A threonine on a strand, its hydroxyl set among largely nonpolar neighbours, marked the binding site on this TIGR01777 family protein. All complexes described here were modelled, and the binding outcomes were predicted from them rather than measured.

Target sequence: MKVCLTGGTGFIGSRLSQLFKDNNIQVVHITRVDLKKGPKAIAQKVEGAGVVINLAGSPILKRWTEPNKQTIRDSRVETTKKLVEAILMVQNKPSMVMSASAVGIYDTVYEHDEFSDRLGKDFLASVCMEWEAALAPLLKTDIKLTVLRLGIVLDRQEGALAKMITPFKLGLGTVVGDGTQPFPCIHINDLLSAVWYILNHPKSSGIYNLVAPEMVSNHYFSKTLGKKLHRPVILRAYSFILKLLLGEGANALLKGQKVRPRRLLELGYPFQFPTIDSILQDLVIEKS

Starting minibinder, 64 residues: MIDASDYTDEELLRVFRELKKYLEEHKENPHAREFLKFFNEAERNGKEIENVEIWFKTIDYLDF

Modelled complex:
Amino acid sequence: MKVCLTGGTGFIGSRLSQLFKDNNIQVVHITRVDLKKGPKAIAQKVEGAGVVINLAGSPILKRWTEPNKQTIRDSRVETTKKLVEAILMVQNKPSMVMSASAVGIYDTVYEHDEFSDRLGKDFLASVCMEWEAALAPLLKTDIKLTVLRLGIVLDRQEGALAKMITPFKLGLGTVVGDGTQPFPCIHINDLLSAVWYILNHPKSSGIYNLVAPEMVSNHYFSKTLGKKLHRPVILRAYSFILKLLLGEGANALLKGQKVRPRRLLELGYPFQFPTIDSILQDLVIEKS
Amino acid sequence: MIDASDYTDEELLRVFRELKKYLEEHKENPHAREFLKFFNEAERNGKEIENVEIWFKTIDYLDF
């Protein structure tokens, strides 16, 4: 079986690529060059693939100038449109497409599962809605379509947590804003195994929230990380500082979504790291 | 990803001063006094921007 993957050199994509290789599954990368060339170049790689996984997107935490906002949008929406067009061109279509989204699609007021119709009205929510809407032509096919609404993915070696450990040990650990905003997160191994579980489950289509079942605040996450590192968390990043650095983008840090993984739980997916304590115990604490 | 190259030195020095001001306002906490020593040393050695770059990693957590 062949799996085609966009974003395969990124944090999540490289780990998924390794998971497939470890299971003797051929991985074909759809590169930025392929995406720039357009749907015909992409179709050459997609032809005869069993599964296509779409993870491409540019970083979001930067000053949200109009060019940067356009890059954030296009790297997700335009690449997804090109990928969908390519999938529709091929003769031997994949049986399944999995496409990334984010919990940023939800509003910051209510608690959400995958059946929530309470979507956000901010820039990131609009990007996520357009990102998912780009998949619509696949709904007219027999292809199983899965949308993965990702939380913040935590890992020891890569991503946000890996970058935080040394600064937190140095006493630069920081609570963002007042810290009350939700911090929807997931352990990398639960992300990878959930994707694998969905791939092998007969009723796998639809939307999945990829978050741990314990809902925590930024304050609770930050203090728990500090505790595991034996360092107090003193600093605060007030909205003023974040707006200086990020402009409108500061709201992406100052707000958060309360998200439950209802569909994973209903499928019987057995979370290995269901709580922030268990996540940080595994990723931060060395085994003796 | 928050990148210091996207900012002027003046913007980054302002961030340094606001973080330092926060620590100064909380000097009753012995940990705040301890961390303030690192900020004072960075200022003395002209390393304010490097300190802010390290600090960026504590808030730069939205990836996908």

That threonine, Thr174, formed hydrogen bonds with Trp55 and Thr58 of the binder's third helix. The binder's first helix lay along the target from Ile234 to Leu245, its second reached target Gly171 and Pro232, and both ends of its chain approached target Leu61.

The first trial, Y22H in the first helix, was predicted to weaken binding greatly. Binder Tyr22 had rested against target Ile234, Leu235, Arg236 and Tyr238, a surface that the smaller, more polar histidine may cover poorly. The variant could not be placed reliably, so its contacts were unknown. The starting design remained the incumbent.

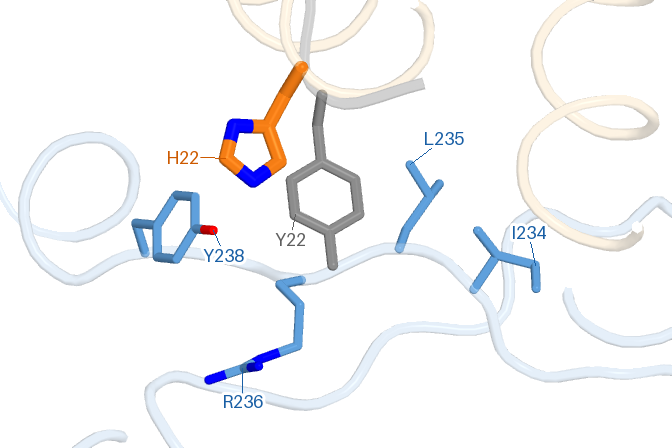
Y22H laid onto the earlier pose, with the old side chain gray, the new one orange, and target Ile234, Leu235, Arg236 and Tyr238 blue. Only one of the repeated predictions is pictured each time, with dashes for its possible hydrogen bonds; some don't hold up in repeat predictions, and the text doesn't count them.

I54Q, in the third helix, was predicted to bind better and became the incumbent. The isoleucine had leaned on target Pro167 and Leu172, whereas glutamine only grazed these and Thr166. A polar side chain may suit this edge of the site, though the lighter contacts did not themselves explain the gain.

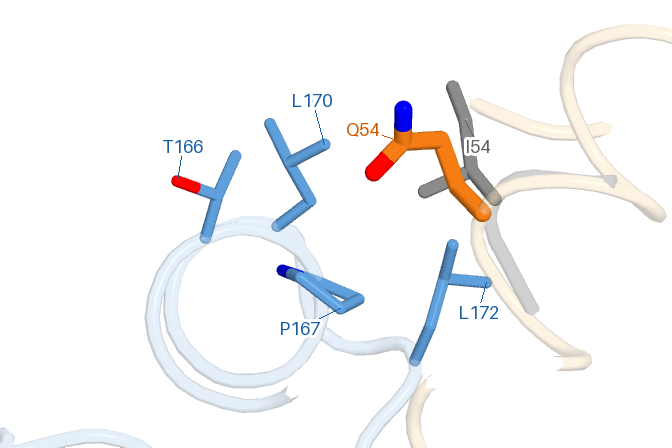
I54Q beside target Thr166, Pro167, Leu170 and Leu172.

Y22H, repeated on the new incumbent, was again computed to be strongly unfavorable. This time histidine met target Leu235, Arg236 and Tyr238, hydrogen bonding to Tyr238 and the Ile234 backbone. However, binder Leu19 lost target Leu235, and binder Leu23 lost target Ile234. The new bonds apparently could not replace the packing that tyrosine supported.

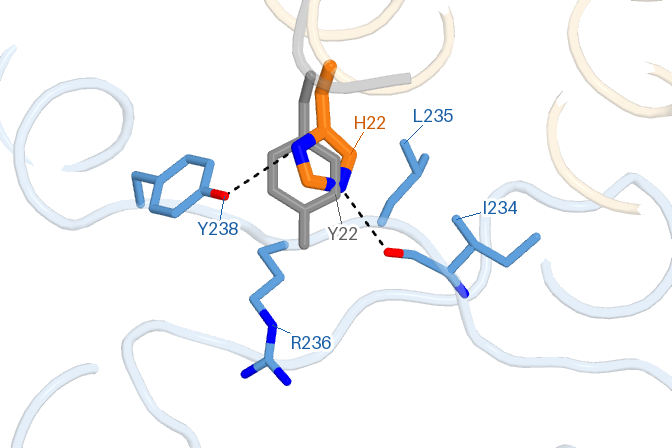
Y22H with target Ile234, Leu235, Arg236 and Tyr238.

E34A, in the second helix, was expected to reduce affinity sharply. Binder Glu34 had only brushed target Arg231, and the variant gave no trustworthy pose. Lost charge attraction might have contributed, but so slight a contact left the size of the effect unexplained.

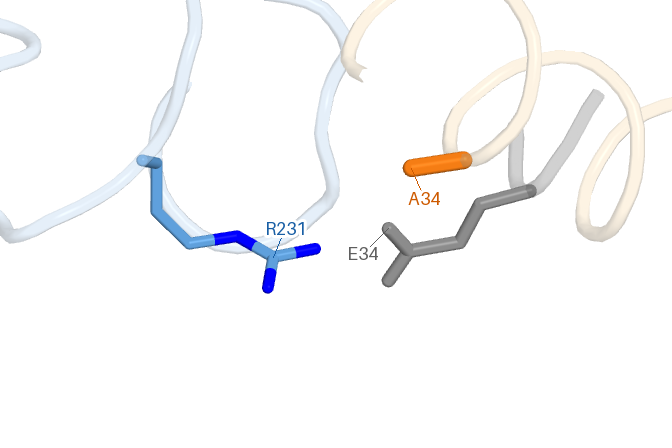
E34A laid onto the earlier pose, near target Arg231.

Next door, F35L was predicted to strengthen binding and was carried forward. Phenylalanine had contacted target Gly171, Pro232 and Ile234; leucine kept Gly171 and exchanged the others for Leu235. The branched side chain perhaps fitted better between these stretches of the target, even though binder Leu23 lost its contact with target Ile234.

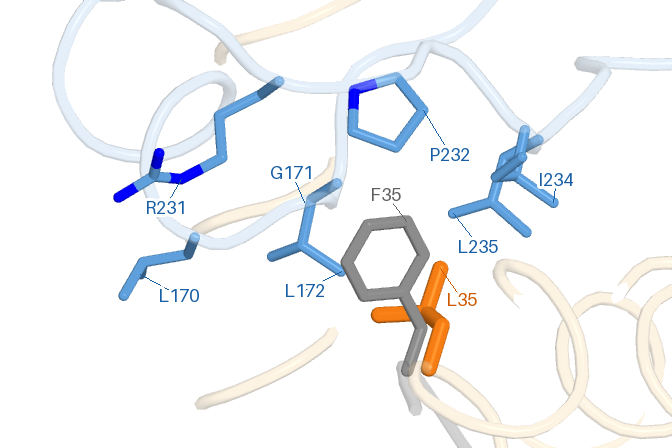
F35L among target Gly171, Pro232, Ile234, Leu235 and their neighbours.

F56Y, in the third helix, was predicted to bind far worse. Binder Phe56 had sat against target Leu245. The added hydroxyl may have been hard to accommodate in nonpolar surroundings, a tentative reading because the variant's placement was uncertain.

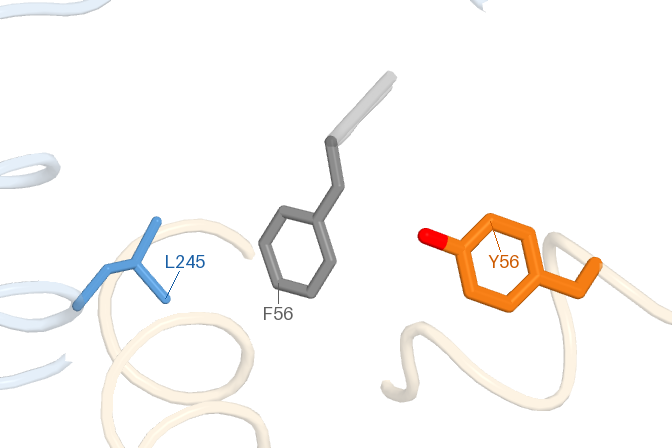
F56Y laid onto the earlier pose, beside target Leu245.

N51I, in the same helix, was computed to be favorable and joined the incumbent. Asparagine had scarcely reached target Leu172, while isoleucine settled against it, and binder Gln54 gained contact with target Leu170. A hydrocarbon side chain probably made a better partner than an amide for this leucine-bearing patch.

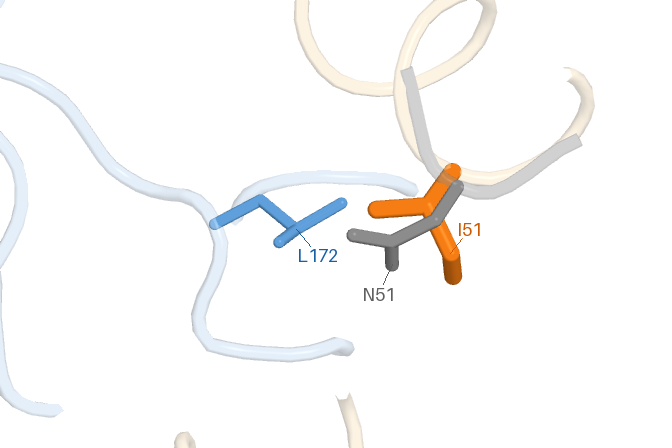
N51I next to target Leu172.

F56I was predicted to leave binding about the same, so the incumbent stood. Isoleucine only skimmed target Leu245, and packing was lost between binder Thr58 and target Leu172 and between binder Ile59 and target Thr174. Taken with F56Y, this suggested that the position tolerated a smaller nonpolar group more readily than a longer, hydroxyl-bearing one.

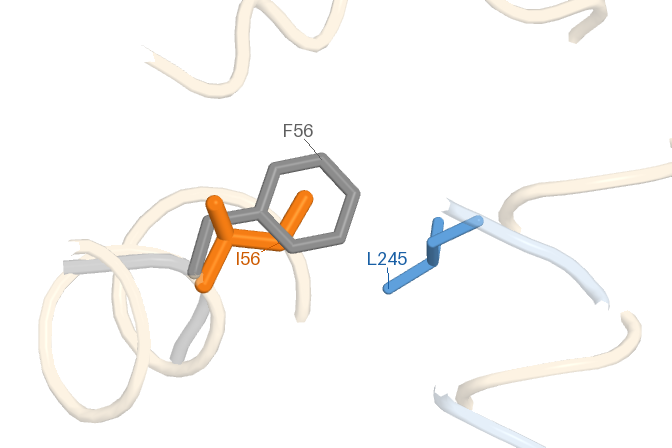
F56I next to target Leu245.

E18V, in the first helix, was computed to be neutral and was not kept. Valine lay against target Phe240 and Ile241 as glutamate had, and binder Tyr22 gained a hydrogen bond to the backbone of target Ile234. The glutamate's carbons probably mattered more here than its charge.

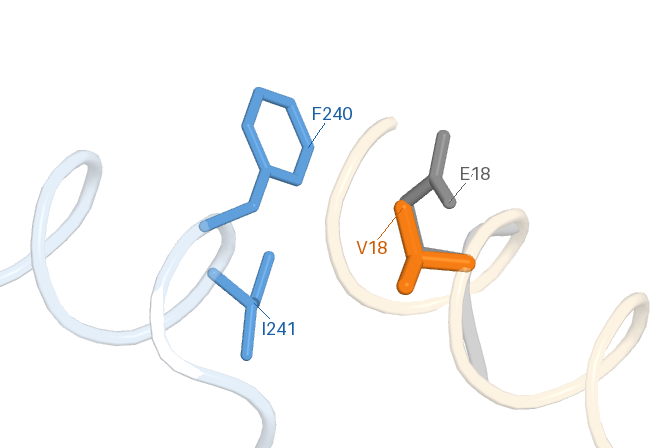
E18V against target Phe240 and Ile241.

Y61F, in the binder's tail, was expected to make little difference to affinity, and tyrosine stayed. Phenylalanine retained the ring's contacts with target Ile152, Met164, Val176, Phe183 and Leu253 but gave up the hydrogen bond to Asn218. Filling this hydrophobic pocket seemed to be the residue's main contribution.

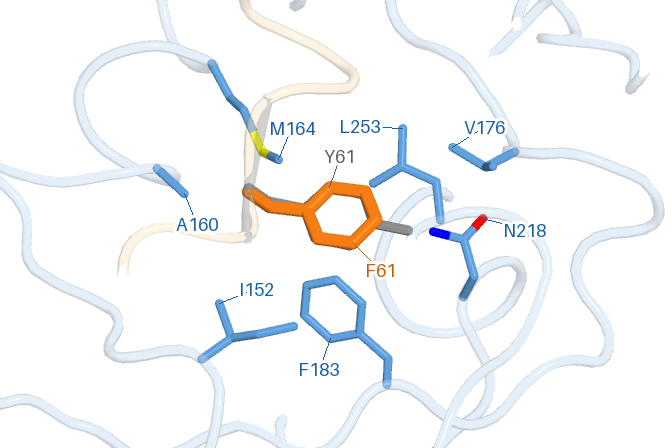
Y61F among target Ile152, Met164, Val176, Phe183, Asn218 and Leu253.

The adjacent replacement, L62R, was predicted to bind about as well as the incumbent and was set aside. Arginine kept leucine's contacts with target Leu61, Ile152 and Leu253, added Ile60, and traded packing against Ala252 for a hydrogen bond to its backbone. Its long aliphatic stem plausibly stood in for leucine. Elsewhere, binder Tyr22 bonded to the target Ile234 backbone, while binder Trp55 lost target Leu245.

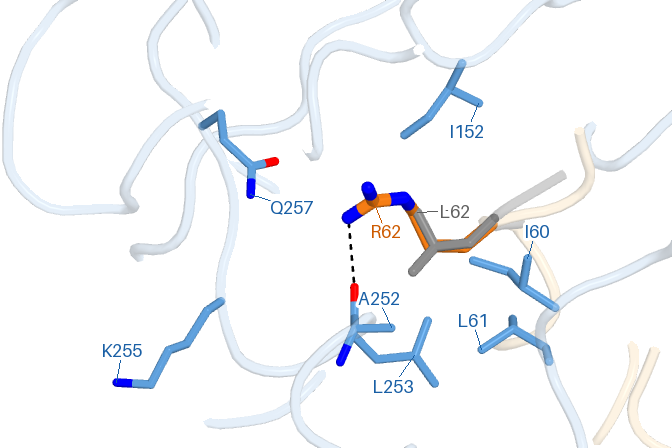
L62R with target Ile60, Leu61, Ile152, Ala252 and Leu253.

I51V was computed to be neither favorable nor unfavorable, and isoleucine was retained. Both side chains rested on target Leu172, consistent with a preference for a branched nonpolar residue over asparagine, with little regard to one extra carbon.

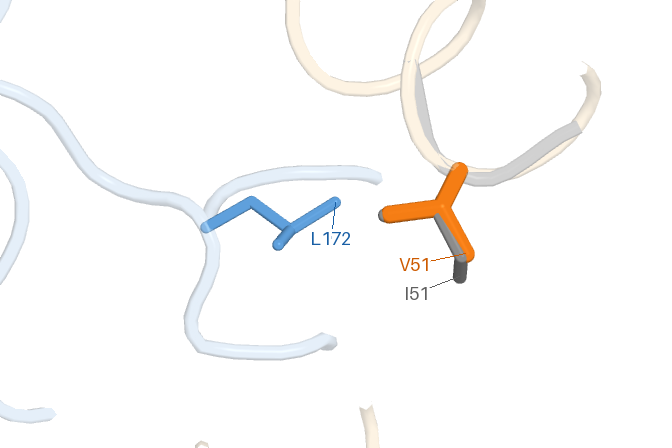
I51V beside target Leu172.

V15R, in the first helix, was predicted to weaken binding severely. Valine had nestled against target Ile241 and Leu245, which arginine hardly touched. Binder Arg14 also lost target Leu244, and binder Glu18 lost target Phe240 and Ile241. A long, charged side chain apparently did not fit this hydrophobic seam and loosened the helix around it.

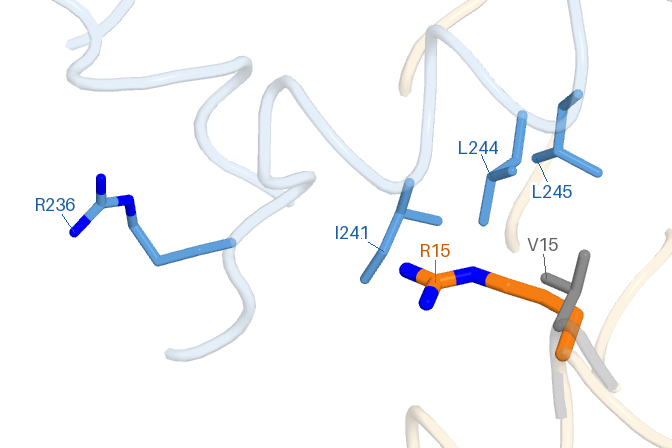
V15R with target Arg236, Ile241, Leu244 and Leu245.

F38I, in the second helix, was expected to leave affinity essentially unchanged and was not adopted. Either side chain made only glancing contact with target Leu170, so the position probably contributed little to the interface.

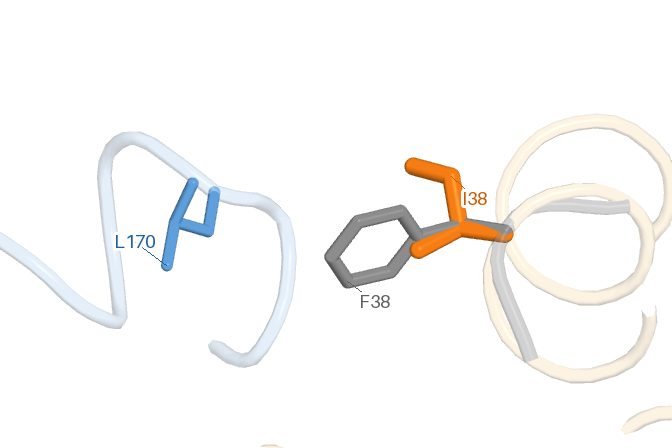
F38I near target Leu170.

F64S, at the binder's C terminus, was predicted to bind comparably, leaving the incumbent in place. Phenylalanine had touched target Ile60 and Ala102, with a backbone hydrogen bond to Arg76; serine instead met target Phe11 and Val153. Binder Tyr22 also gained the bond to the target Ile234 backbone. The terminus seemed able to settle in different places at little cost.

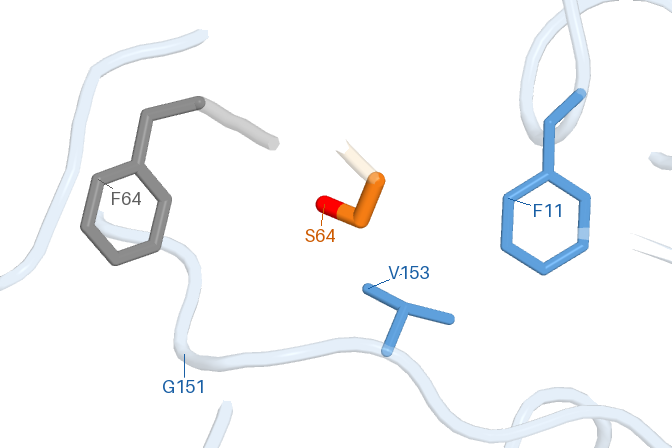
F64S with the old binder laid onto the new pose, near target Phe11, Gly151 and Val153.

R14I, in the first helix, was computed to have no appreciable effect and was not taken up. Isoleucine contacted target Leu244 as arginine had, suggesting that an aliphatic surface sufficed without the positive charge.

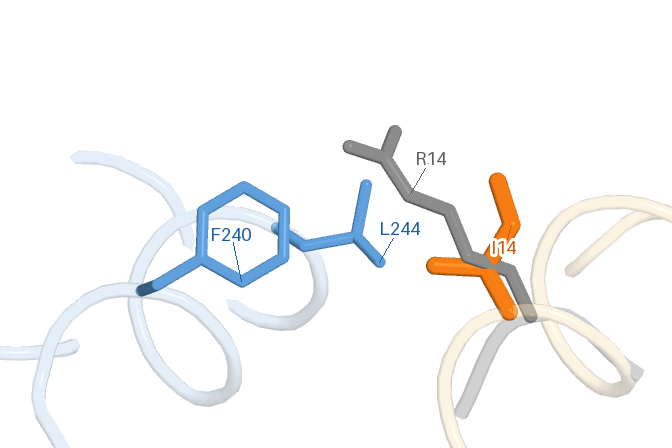
R14I beside target Phe240 and Leu244.

The best design overall carried F35L+N51I+I54Q and was predicted to bind far better than the start, with a confidently modelled interface.

Final sequence: MIDASDYTDEELLRVFRELKKYLEEHKENPHARELLKFFNEAERNGKEIEIVEQWFKTIDYLDF

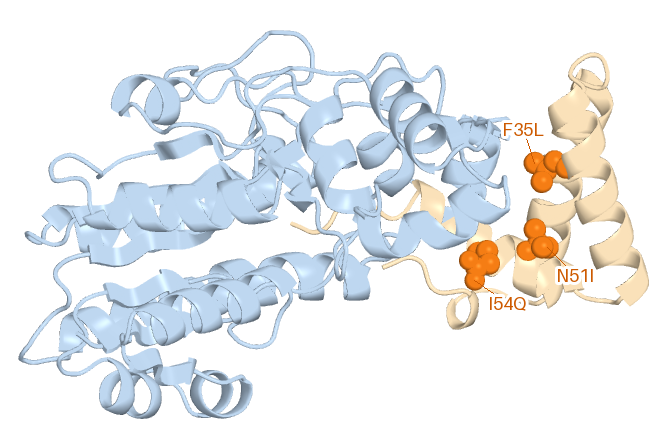
The final complex, with the target pale blue, the binder pale orange and the side chains of F35L+N51I+I54Q as orange spheres.

For this target, the predictions favored well-fitted nonpolar side chains along a broad surface. On the binder's first helix, that meant compact Val15 against target Ile241 and Leu245, and Tyr22 across target Leu235, Arg236 and Tyr238. Around the target loop from Leu170 to Leu172, they favored leucine at binder position 35, isoleucine or valine at 51, and polar glutamine at 54. Binder position 56 accepted phenylalanine or isoleucine, and 61 an aromatic ring with or without its hydroxyl. Binder Trp55 and Thr58 held target Thr174 in the final model, although neither was varied, while binder positions 14, 18, 38, 62 and 64 tolerated the replacements tried. The changes the predictions argued against were arginine at binder position 15, histidine at 22, tyrosine at 56, and alanine in place of Glu34.